Researcher: How does an antibody grip a surface crowded with both acidic and basic side chains, where a charge that suits one neighbour may repel the next? That is the problem at this site on a RimI-like ribosomal protein S18 acetylase from Eubacteriales.

The target sequence is: MIEYKNLDREIIREISEVYVKAFNCEPWNDKWTIECASKRISQMINCEGFNGLVAFDEEKLVGMILGSIEYYYDAVLFQIKELCVDPKIKGAGIGSKLLSEFITRLKAKGIDRVILLTLKTNETEGFYKKHGFKTFENMIMMGKEI

The starting Fv is: VH: QVQLQQSGAELVRPGTSVKISCKASGYNVNLFDIGWVKQRPGHGLEWIGDISLYNGKTNYNEKFKGKATLTADTSSSTAYMQLSSLTSEDSAVYFCATLDSRANYWGQGTTLTVSS VL: DIQMTQSSSSFSVSLGDRTTITCKASEDIIELLAWFQQKPGNAPRLLISGASYLKTGVPSRFSGSGSGKDYTLSITSLQTEDVATYYCQQQFSQTYTFGGGTKLEIK

Predicted starting complex, target first:
């Protein structure tokens, strides 16, 4: 039985544990430490327009999604920054349920446009396409070392 | 609800080893990590390390590396702490606990006395 | 290692009074701080996590605050059952660290 609760500072450590487990595995293969993950989650919580949701299987945190409102000239957007599920329970559809529940709650708040950046793989892009997301083929992400 | 039951008090001689157990019971208990805490009389609480009941992954306080060895039996949801080369400084109460703030449960404590 | 300092090892206060217990971290722990209560012969009990989030079943006379390196546990209207030792714990680093404890006594 999965319960959803608003994401707040009470459970940053538990969120960070799931974050490290999820993103240090395939397909991301990152090298997050608990300290770095905690700083990132805390930073996101402090962003203006923050919203996040966590999924609990009874008392155990098993997934999270978060992001922030972005004001634009003609709309209030929501940018999803992170979505992850504990790899130990993959295959139970928690990521899909969490995304669907989160979008429903955003819609109830008057947000009708959601954007994100993700890896360009069949698994990640395909996951969001199955939930009605469309790839912006005219947009790119650019970086510069300085 | 998660419950943690520790093994009983130990009276041992210096230079020997001891193994303390912490049996976890409850729904999905293997998703929890088990932490170990030392408390000597007059010395507050010290964090020893933790272990995953899911895959046995450990993290140690550097102070206790070489002194404490954490293992787990996932089929019985039991964490173990072995303390080696015992001295009087190891005489303490040892607690196991879950780490989650929403599910913070503690064992009853195991008193270890190292006496010649 | 992040060191946690509780400046007072003990307090004596009167029933019904307000008291505060302080805890200082050696570095910024971004409010990843817990407060525990321990009575003799018992395991510690989690009172507060995330610096200010009171756990279910803990009386509302307990509250926590602070940020950066400096944190405070407040107890208003002290009761006899509040006689205990109080520990702070940082949960920011991989290896948790406790403060030295503050024993609260009622005179």
């Amino acid at each position: 039985m999965i319960e959803y609760k608003n994401l707040d500072r009470e459970i940053i450590r538990e969120i960070s544990e799931v974050y490290v487990k999820a993103f240090n595995c395939e397909p991301w293969n990152d090298k997050w430490t608990i300290e770095c993950a905690s700083k990132r989650i805390s930073q996101m919580i402090n962003c203006e327009g923050f919203n996040g949701l966590v999924a609990f299987d009874e008392e155990k945190l098993v997934g999270m999604i978060l992001g922030s409102i972005e004001y634009y000239y003609d709309a209030v957007l929501f940018q999803i920054k992170e979505l992850c599920v504990d790899p130990k329970i993959k295959g139970a559809g928690i990521g899909s349920k969490l995304l669907s529940e989160f979008i429903t709650r955003l819609k109830a708040k008057g947000i009708d446009r959601v954007i994100l950046l993700t890896l360009k793989t069949n698994e990640t892009e395909g996951f969001y396409k199955k939930h009605g997301f469309k790839t912006f083929e005219n947009m790119i992400m650019m970086g510069k070392e300085i | 609800q998660v419950q943690l039951q520790q093994s009983g008090a130990e009276l041992v001689r210096p230079g020997t080893s001891v193994k303390i157990s912490c049996k976890a019971s409850g729904y999905n208990v293997n998703l929890f990590d088990i932490g170990w805490v030392k408390q000597r009389p007059g010395h507050g609480l010290e964090w020893i390390g933790d272990i995953s009941l899911y895959n046995g992954k450990t993290n140690y306080n550097e102070k206790f590396k070489g002194k404490a060895t954490l293992t787990a039996d996932t089929s019985s949801s039991t964490a173990y702490m072995q303390l080696s080369s015992l001295t009087s400084e190891d005489s303490a109460v040892y607690f196991c606990a879950t780490l989650d703030s929403r599910a913070n449960y503690w064992g009853q404590g195991t008193t270890l006395t190292v006496s010649s | 290692d992040i060191q946690m300092t509780q400046s007072s090892s003990s307090f004596s206060v009167s029933l019904g009074d307000r008291t505060t217990i302080t805890c200082k971290a050696s570095e910024d722990i971004i409010e990843l701080l817990a407060w525990f209560q321990q009575k003799p012969g018992n395991a510690p009990r989690l009172l507060i996590s995330g610096a200010s989030y009171l756990k279910t079943g803990v009386p509302s006379r307990f509250s926590g605050s602070g940020s950066g390196k400096d944190y405070t546990l407040s107890i208003t209207s002290l009761q006899t059952e509040d006689v205990a030792t109080y520990y702070c714990q940082q949960q920011f680093s991989q290896t948790y660290t406790f403060g030295g404890g503050t024993k609260l006594e009622i005179k």

Modeller: All structures and binding effects here are predictions from modelled interfaces, not measurements. Numbering runs sequentially along each chain. Antibody residues carry VH or VL, and the rest are the target's. Initially, VH covers Glu14 and the stretch from Phe56 to Lys60, while VL meets Asp8 to Arg13 and the helix bearing Glu35 and Lys39.

Researcher: What does VL tyrosine 96 to leucine do, in CDR-L3?

Modeller: It is predicted to improve binding. The tyrosine rests against Arg13, which leucine hardly reaches. Elsewhere, VL Ser49 gains a hydrogen bond to the Glu10 backbone, while VL Lys55 loses its salt bridge to Glu10. The smaller side chain may let VL settle differently. This becomes the parent sequence.

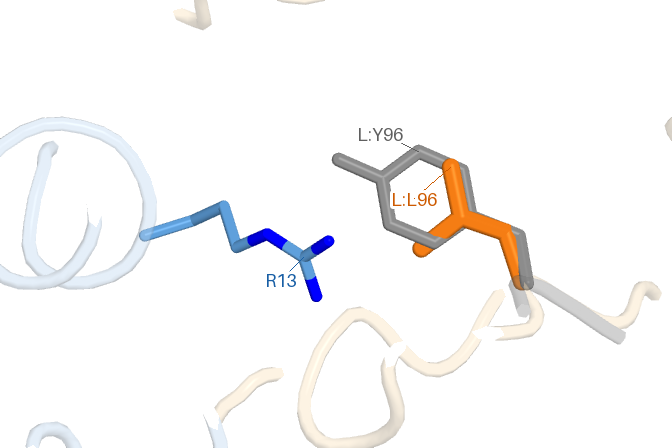
VL tyrosine 96 to leucine near Arg13, with the old side chain gray, the new one orange and target residues blue. In every panel, a dashed line is a polar contact in that particular model; the text counts only contacts that most of the models share.

Researcher: And VL glutamate 31 to glycine, in CDR-L1?

Modeller: Predicted binding is about the same, so the parent stays. Glutamate forms a salt bridge with Arg9, whereas glycine makes no lasting contact. That bridge seems dispensable.

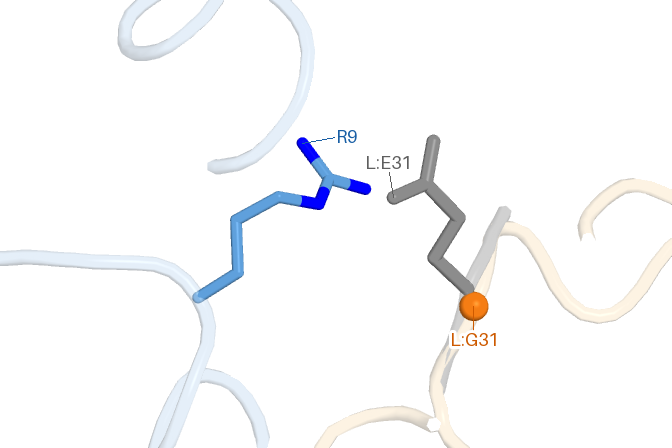
VL glutamate 31 to glycine, with Arg9.

Researcher: What about VL glutamate 31 to arginine?

Modeller: That is predicted to impair binding. Arginine still lies against Arg9, but positive now faces positive. Adding repulsion apparently costs more than removing attraction.

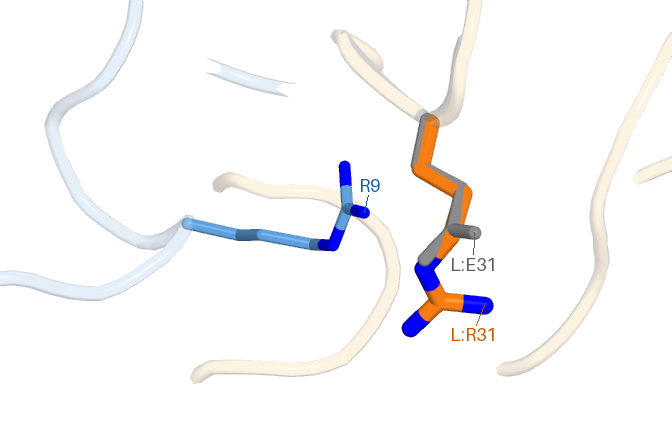
VL glutamate 31 to arginine, with Arg9.

Researcher: How does VH phenylalanine 32 to asparagine fare, in CDR-H1?

Modeller: It is predicted to destabilize the complex. The ring lies against Lys60, which asparagine only grazes, and VH Tyr27 loses its hold on Asp57. The ring may both cover the lysine's hydrocarbon stem and support the loop.

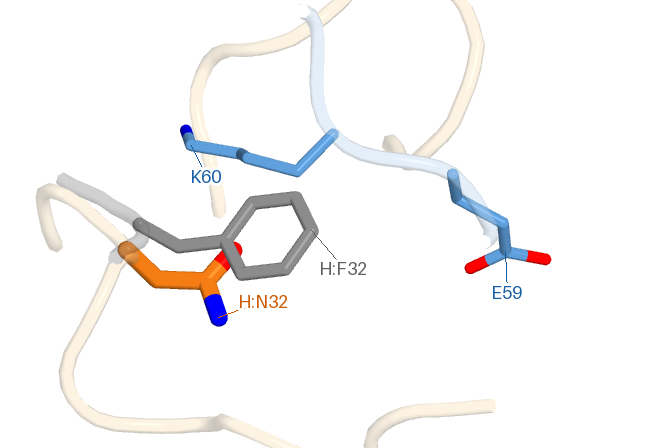
VH phenylalanine 32 to asparagine, with Glu59 and Lys60.

Researcher: Suppose we combine VH arginine 102 to leucine, VL glycine 50 to tryptophan and VL phenylalanine 92 to tryptophan?

Modeller: Together they are predicted to impair binding severely. In the parent, VH Arg102 in CDR-H3 meets Lys5, Ile11, Glu14 and Phe56. VL Gly50 in CDR-L2 skims Arg9 and Glu10, and VL Phe92 in CDR-L3 leans on Glu35, Ser38 and Lys39. The variant has no reliable placement, so its contacts cannot explain the loss.

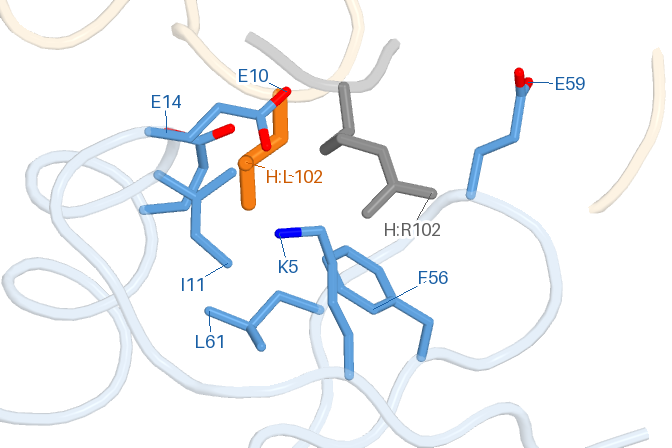
VH arginine 102 to leucine, with the variant laid onto the parent's pose, near Lys5, Ile11, Glu14 and Phe56.

Researcher: What of VH tyrosine 54 to glutamine, in CDR-H2, with VL glutamine 91 to aspartate and VL serine 93 to glutamine, in CDR-L3?

Modeller: This set is predicted to destabilize the complex. VH Gln54 still touches Lys88, and both VL positions keep their backbone hydrogen bonds to Arg13. However, VL Gln94 loses its bond to Glu35, and VH Leu31 leaves Lys88. No single substitution can be blamed.

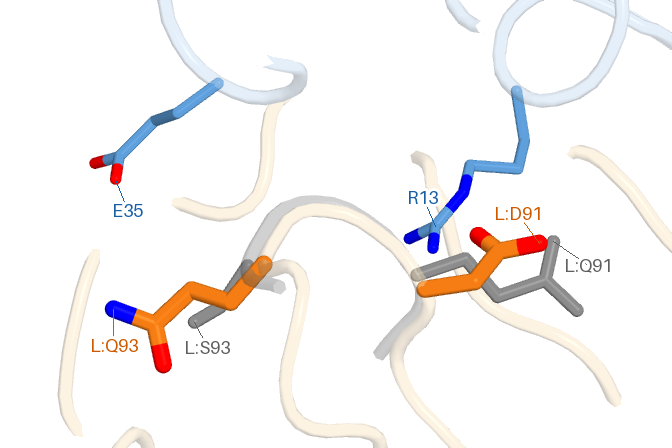
VL serine 93 to glutamine and glutamine 91 to aspartate, with Arg13 and Glu35.

Researcher: And VH phenylalanine 32 to aspartate?

Modeller: It is predicted to impair binding greatly. Aspartate replaces the ring's contact with a salt bridge to Lys60, but VH Tyr27 and VH Asn28 both lose their hydrogen bonds to Asp57. As with asparagine, a small polar residue seems unable to support CDR-H1.

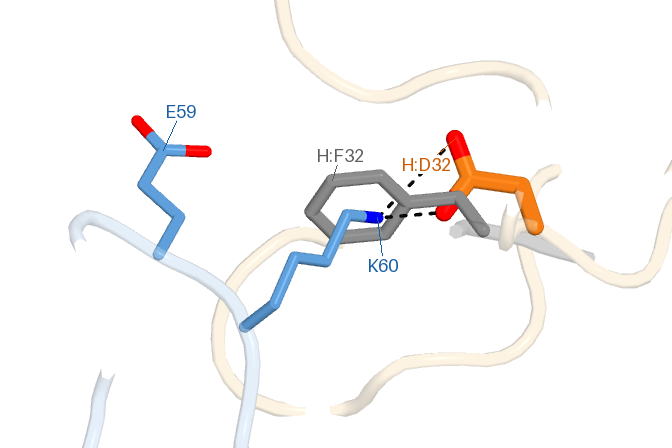
VH phenylalanine 32 to aspartate, with Glu59 and Lys60.

Researcher: How about VH leucine 31 to tyrosine, VH aspartate 100 to arginine and VL glutamine 94 to glutamate?

Modeller: The combination is predicted to destabilize the complex sharply. In the parent, VH Leu31 in CDR-H1 touches Lys60 and Lys88, VH Asp100 in CDR-H3 pairs with Lys60, and VL Gln94 meets Ile34 and Glu35. Reversing the charge beside Lys60 could hurt, but the variant's position is too uncertain to tell.

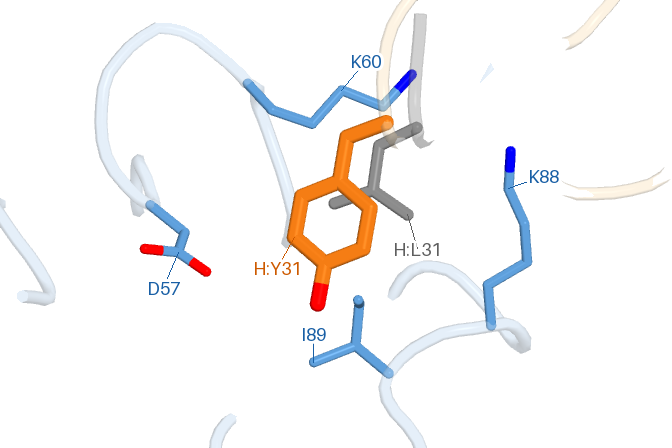
VH leucine 31 to tyrosine, with Asp57, Lys60, Lys88 and Ile89.

Researcher: What happens with VH tyrosine 54 to serine?

Modeller: Predicted binding is essentially unchanged, and the parent stays. Serine touches Lys88 as tyrosine does, so this contact apparently needs no ring.

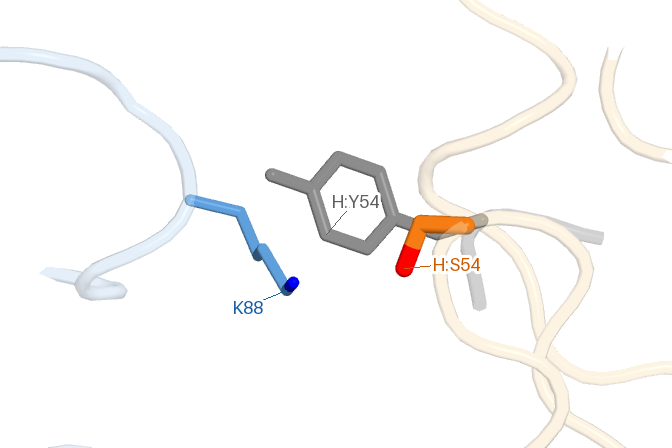
VH tyrosine 54 to serine, with Lys88.

Researcher: And VH alanine 103 to tryptophan, in CDR-H3?

Modeller: That is predicted to impair binding badly. Alanine sits against Glu59, while tryptophan finds no stable partner, and VH Tyr27 comes away from Asp57. The bulk probably forces a different fit.

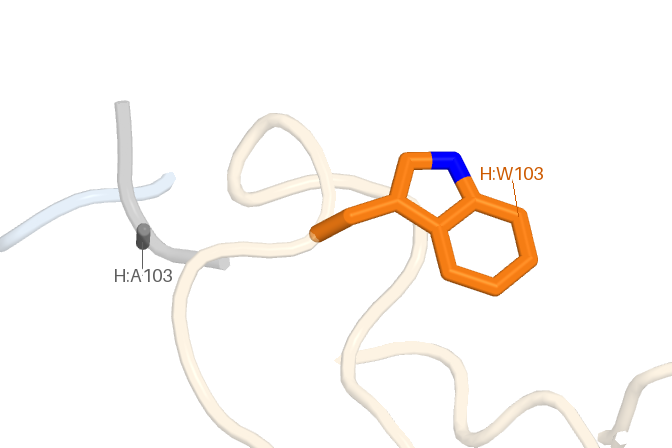
VH alanine 103 to tryptophan, with the parent laid onto the new pose and no target residue close enough to draw.

Researcher: In the same loop, what about VH serine 101 to leucine?

Modeller: The substitution is predicted to destabilize the complex considerably. The backbone hydrogen bond to Glu14 survives, but the serine's bond to the Glu10 backbone goes. A small hydroxyl seems to suit this polar spot better than a branched hydrocarbon.

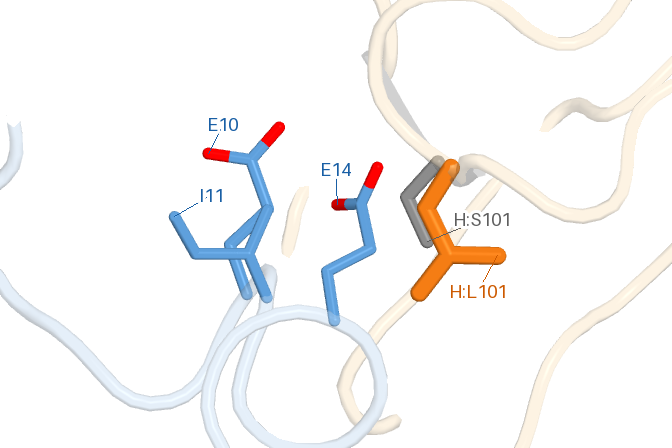
VH serine 101 to leucine, with Glu10, Ile11 and Glu14.

Researcher: What does VL glutamine 94 to glutamate do alone?

Modeller: It leaves predicted binding roughly level, so it is not kept. The backbone bond to Glu35 persists, although the Ile34 contact goes and two acids now lie close. This suggests that the earlier loss alongside VH Tyr31 and VH Arg100 involves one or both of those.

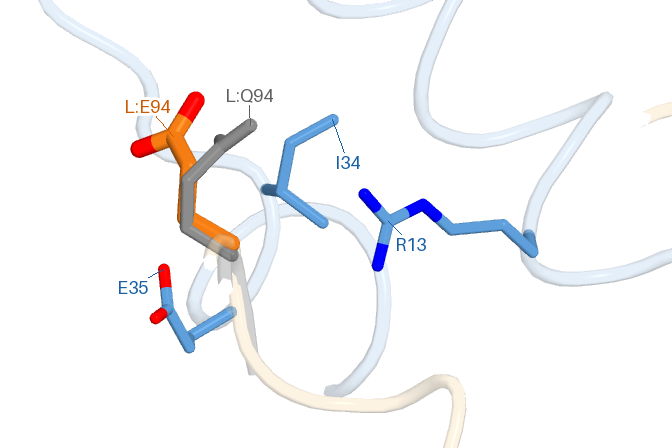
VL glutamine 94 to glutamate, with Arg13, Ile34 and Glu35.

Researcher: And VL serine 49 to aspartate, in the framework?

Modeller: This is predicted to impair binding. Serine hydrogen-bonds to the Glu10 backbone, whereas aspartate scarcely reaches that residue, perhaps because the acids repel. VL Lys55 regains its bridge to Glu10, evidently without compensating.

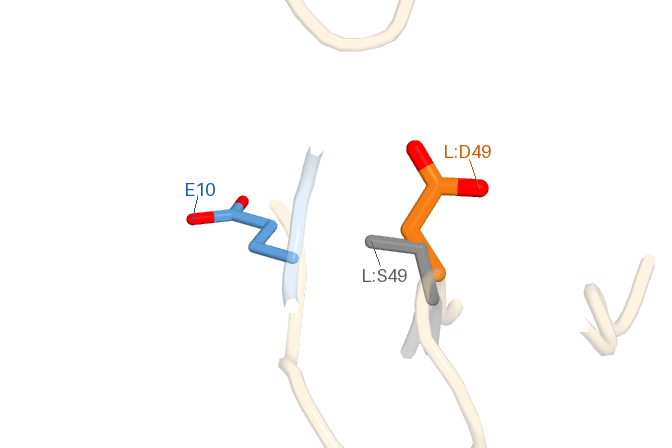
VL serine 49 to aspartate, with Glu10.

Researcher: What about VH alanine 103 to serine, VL glycine 50 to phenylalanine and VL glutamine 91 to asparagine?

Modeller: They are predicted to destabilize the complex severely. The original residues meet Glu59, Arg9 and Glu10, and Arg13, respectively, but the variant cannot be placed with confidence. Both sets that put a ring at VL position 50 behave this way, which hints at crowding without isolating it.

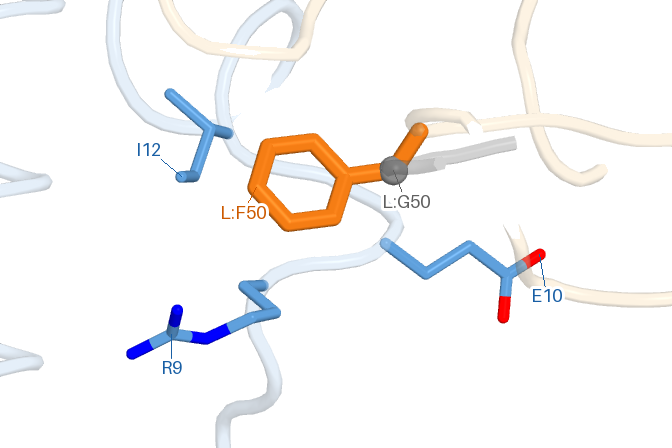
VL glycine 50 to phenylalanine, with Arg9, Glu10 and Ile12.

Researcher: How do VH tyrosine 27 to phenylalanine, VL phenylalanine 92 to tyrosine and VL serine 93 to asparagine fare?

Modeller: Jointly they are predicted to impair binding greatly. VL Tyr92 adds hydrogen bonds to Glu35 and Lys39. However, VH Phe27 in CDR-H1 lacks the hydroxyl that bonds to Asp57, VL Asn93 loses the backbone bond to Arg13, and VL Gln94 loses its own to Glu35. The losses may outweigh the gains, though their shares are unknown.

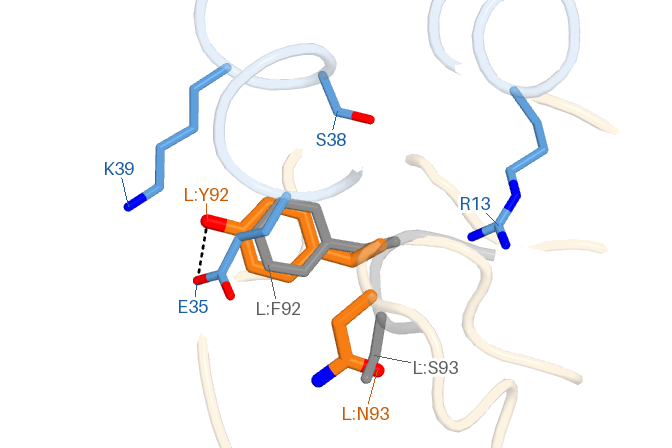
VL phenylalanine 92 to tyrosine and serine 93 to asparagine, with Arg13, Glu35, Ser38 and Lys39.

Researcher: And VL phenylalanine 92 to leucine?

Modeller: Predicted binding holds about steady, and the parent stays. Leucine still covers Glu35 and Lys39, though the Ser38 contact and the bond from VL Gln94 to Glu35 go. A smaller hydrophobic side chain seems sufficient.

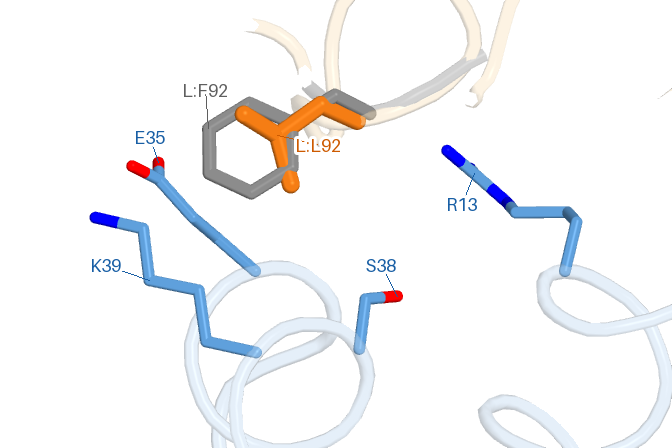
VL phenylalanine 92 to leucine, with Arg13, Glu35, Ser38 and Lys39.

Researcher: What about VH tyrosine 54 to tryptophan, VH tyrosine 105 to lysine and VL glutamate 31 to glutamine?

Modeller: This round is predicted to stabilize the complex, and all three carry forward. VH Trp54 keeps the Lys88 contact, and VL Gln31 trades the Arg9 salt bridge for a hydrogen bond. VH Lys105 in CDR-H3 gives up the tyrosine's hydrogen bond to Glu59 and only brushes it. Meanwhile, the VH Val2 backbone and VH Phe32 engage Glu59, and VL Ser49 loses its bond to Glu10. Resettling around Glu59 may help, but no substitution can take the credit alone.

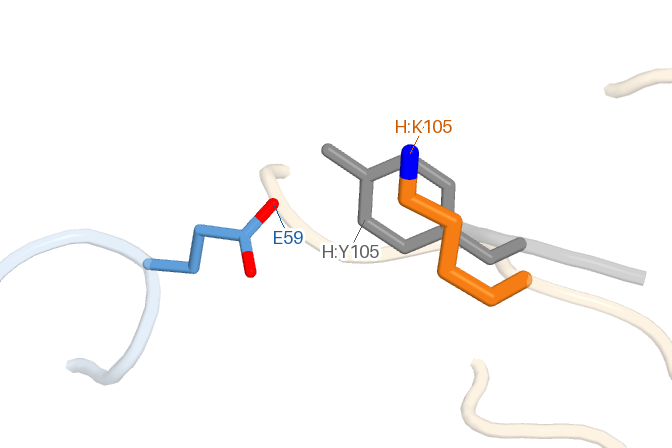
VH tyrosine 105 to lysine, with Glu59.

Researcher: Which design is best overall?

Modeller: That one, which is predicted to bind better than the start and has a confidently modelled interface. It carries VH Trp54, VH Lys105, VL Gln31 and VL Leu96.

Its sequence is: VH: QVQLQQSGAELVRPGTSVKISCKASGYNVNLFDIGWVKQRPGHGLEWIGDISLWNGKTNYNEKFKGKATLTADTSSSTAYMQLSSLTSEDSAVYFCATLDSRANKWGQGTTLTVSS VL: DIQMTQSSSSFSVSLGDRTTITCKASEDIIQLLAWFQQKPGNAPRLLISGASYLKTGVPSRFSGSGSGKDYTLSITSLQTEDVATYYCQQQFSQTLTFGGGTKLEIK

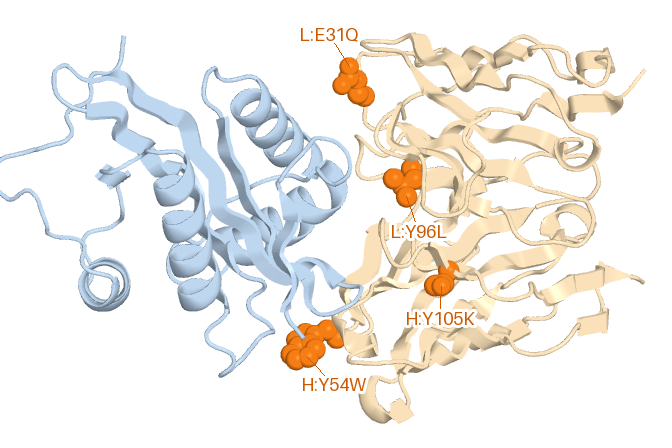
The whole final complex, with the target pale blue, the binder pale orange and side chains that differ from the start as orange spheres.

Researcher: So what does this target want from a binder?

Modeller: The predictions favor phenylalanine at VH 32 against Lys60, with VH Tyr27 and VH Asn28 bonded to Asp57. In CDR-H3 they favor a small hydroxyl at VH 101 and a small side chain at VH 103. VH Asp100 also pairs with Lys60, though no round isolates its value.

On VL, they favor leucine over tyrosine at 96, serine over aspartate at 49, and a hydrophobic residue at 92. The best design also keeps CDR-L3 backbone bonds to Arg13 and Glu35. VH 54 tolerates different sizes, and VL 31 accepts neutral or acidic residues.

The predictions argue against a positive charge facing Arg9, an acid beside Glu10, bulk at VH 101 or 103 and, less certainly, rings at VL 50. Despite all this site's charges, they favor preserving the fit of the loops over gaining a salt bridge at its expense.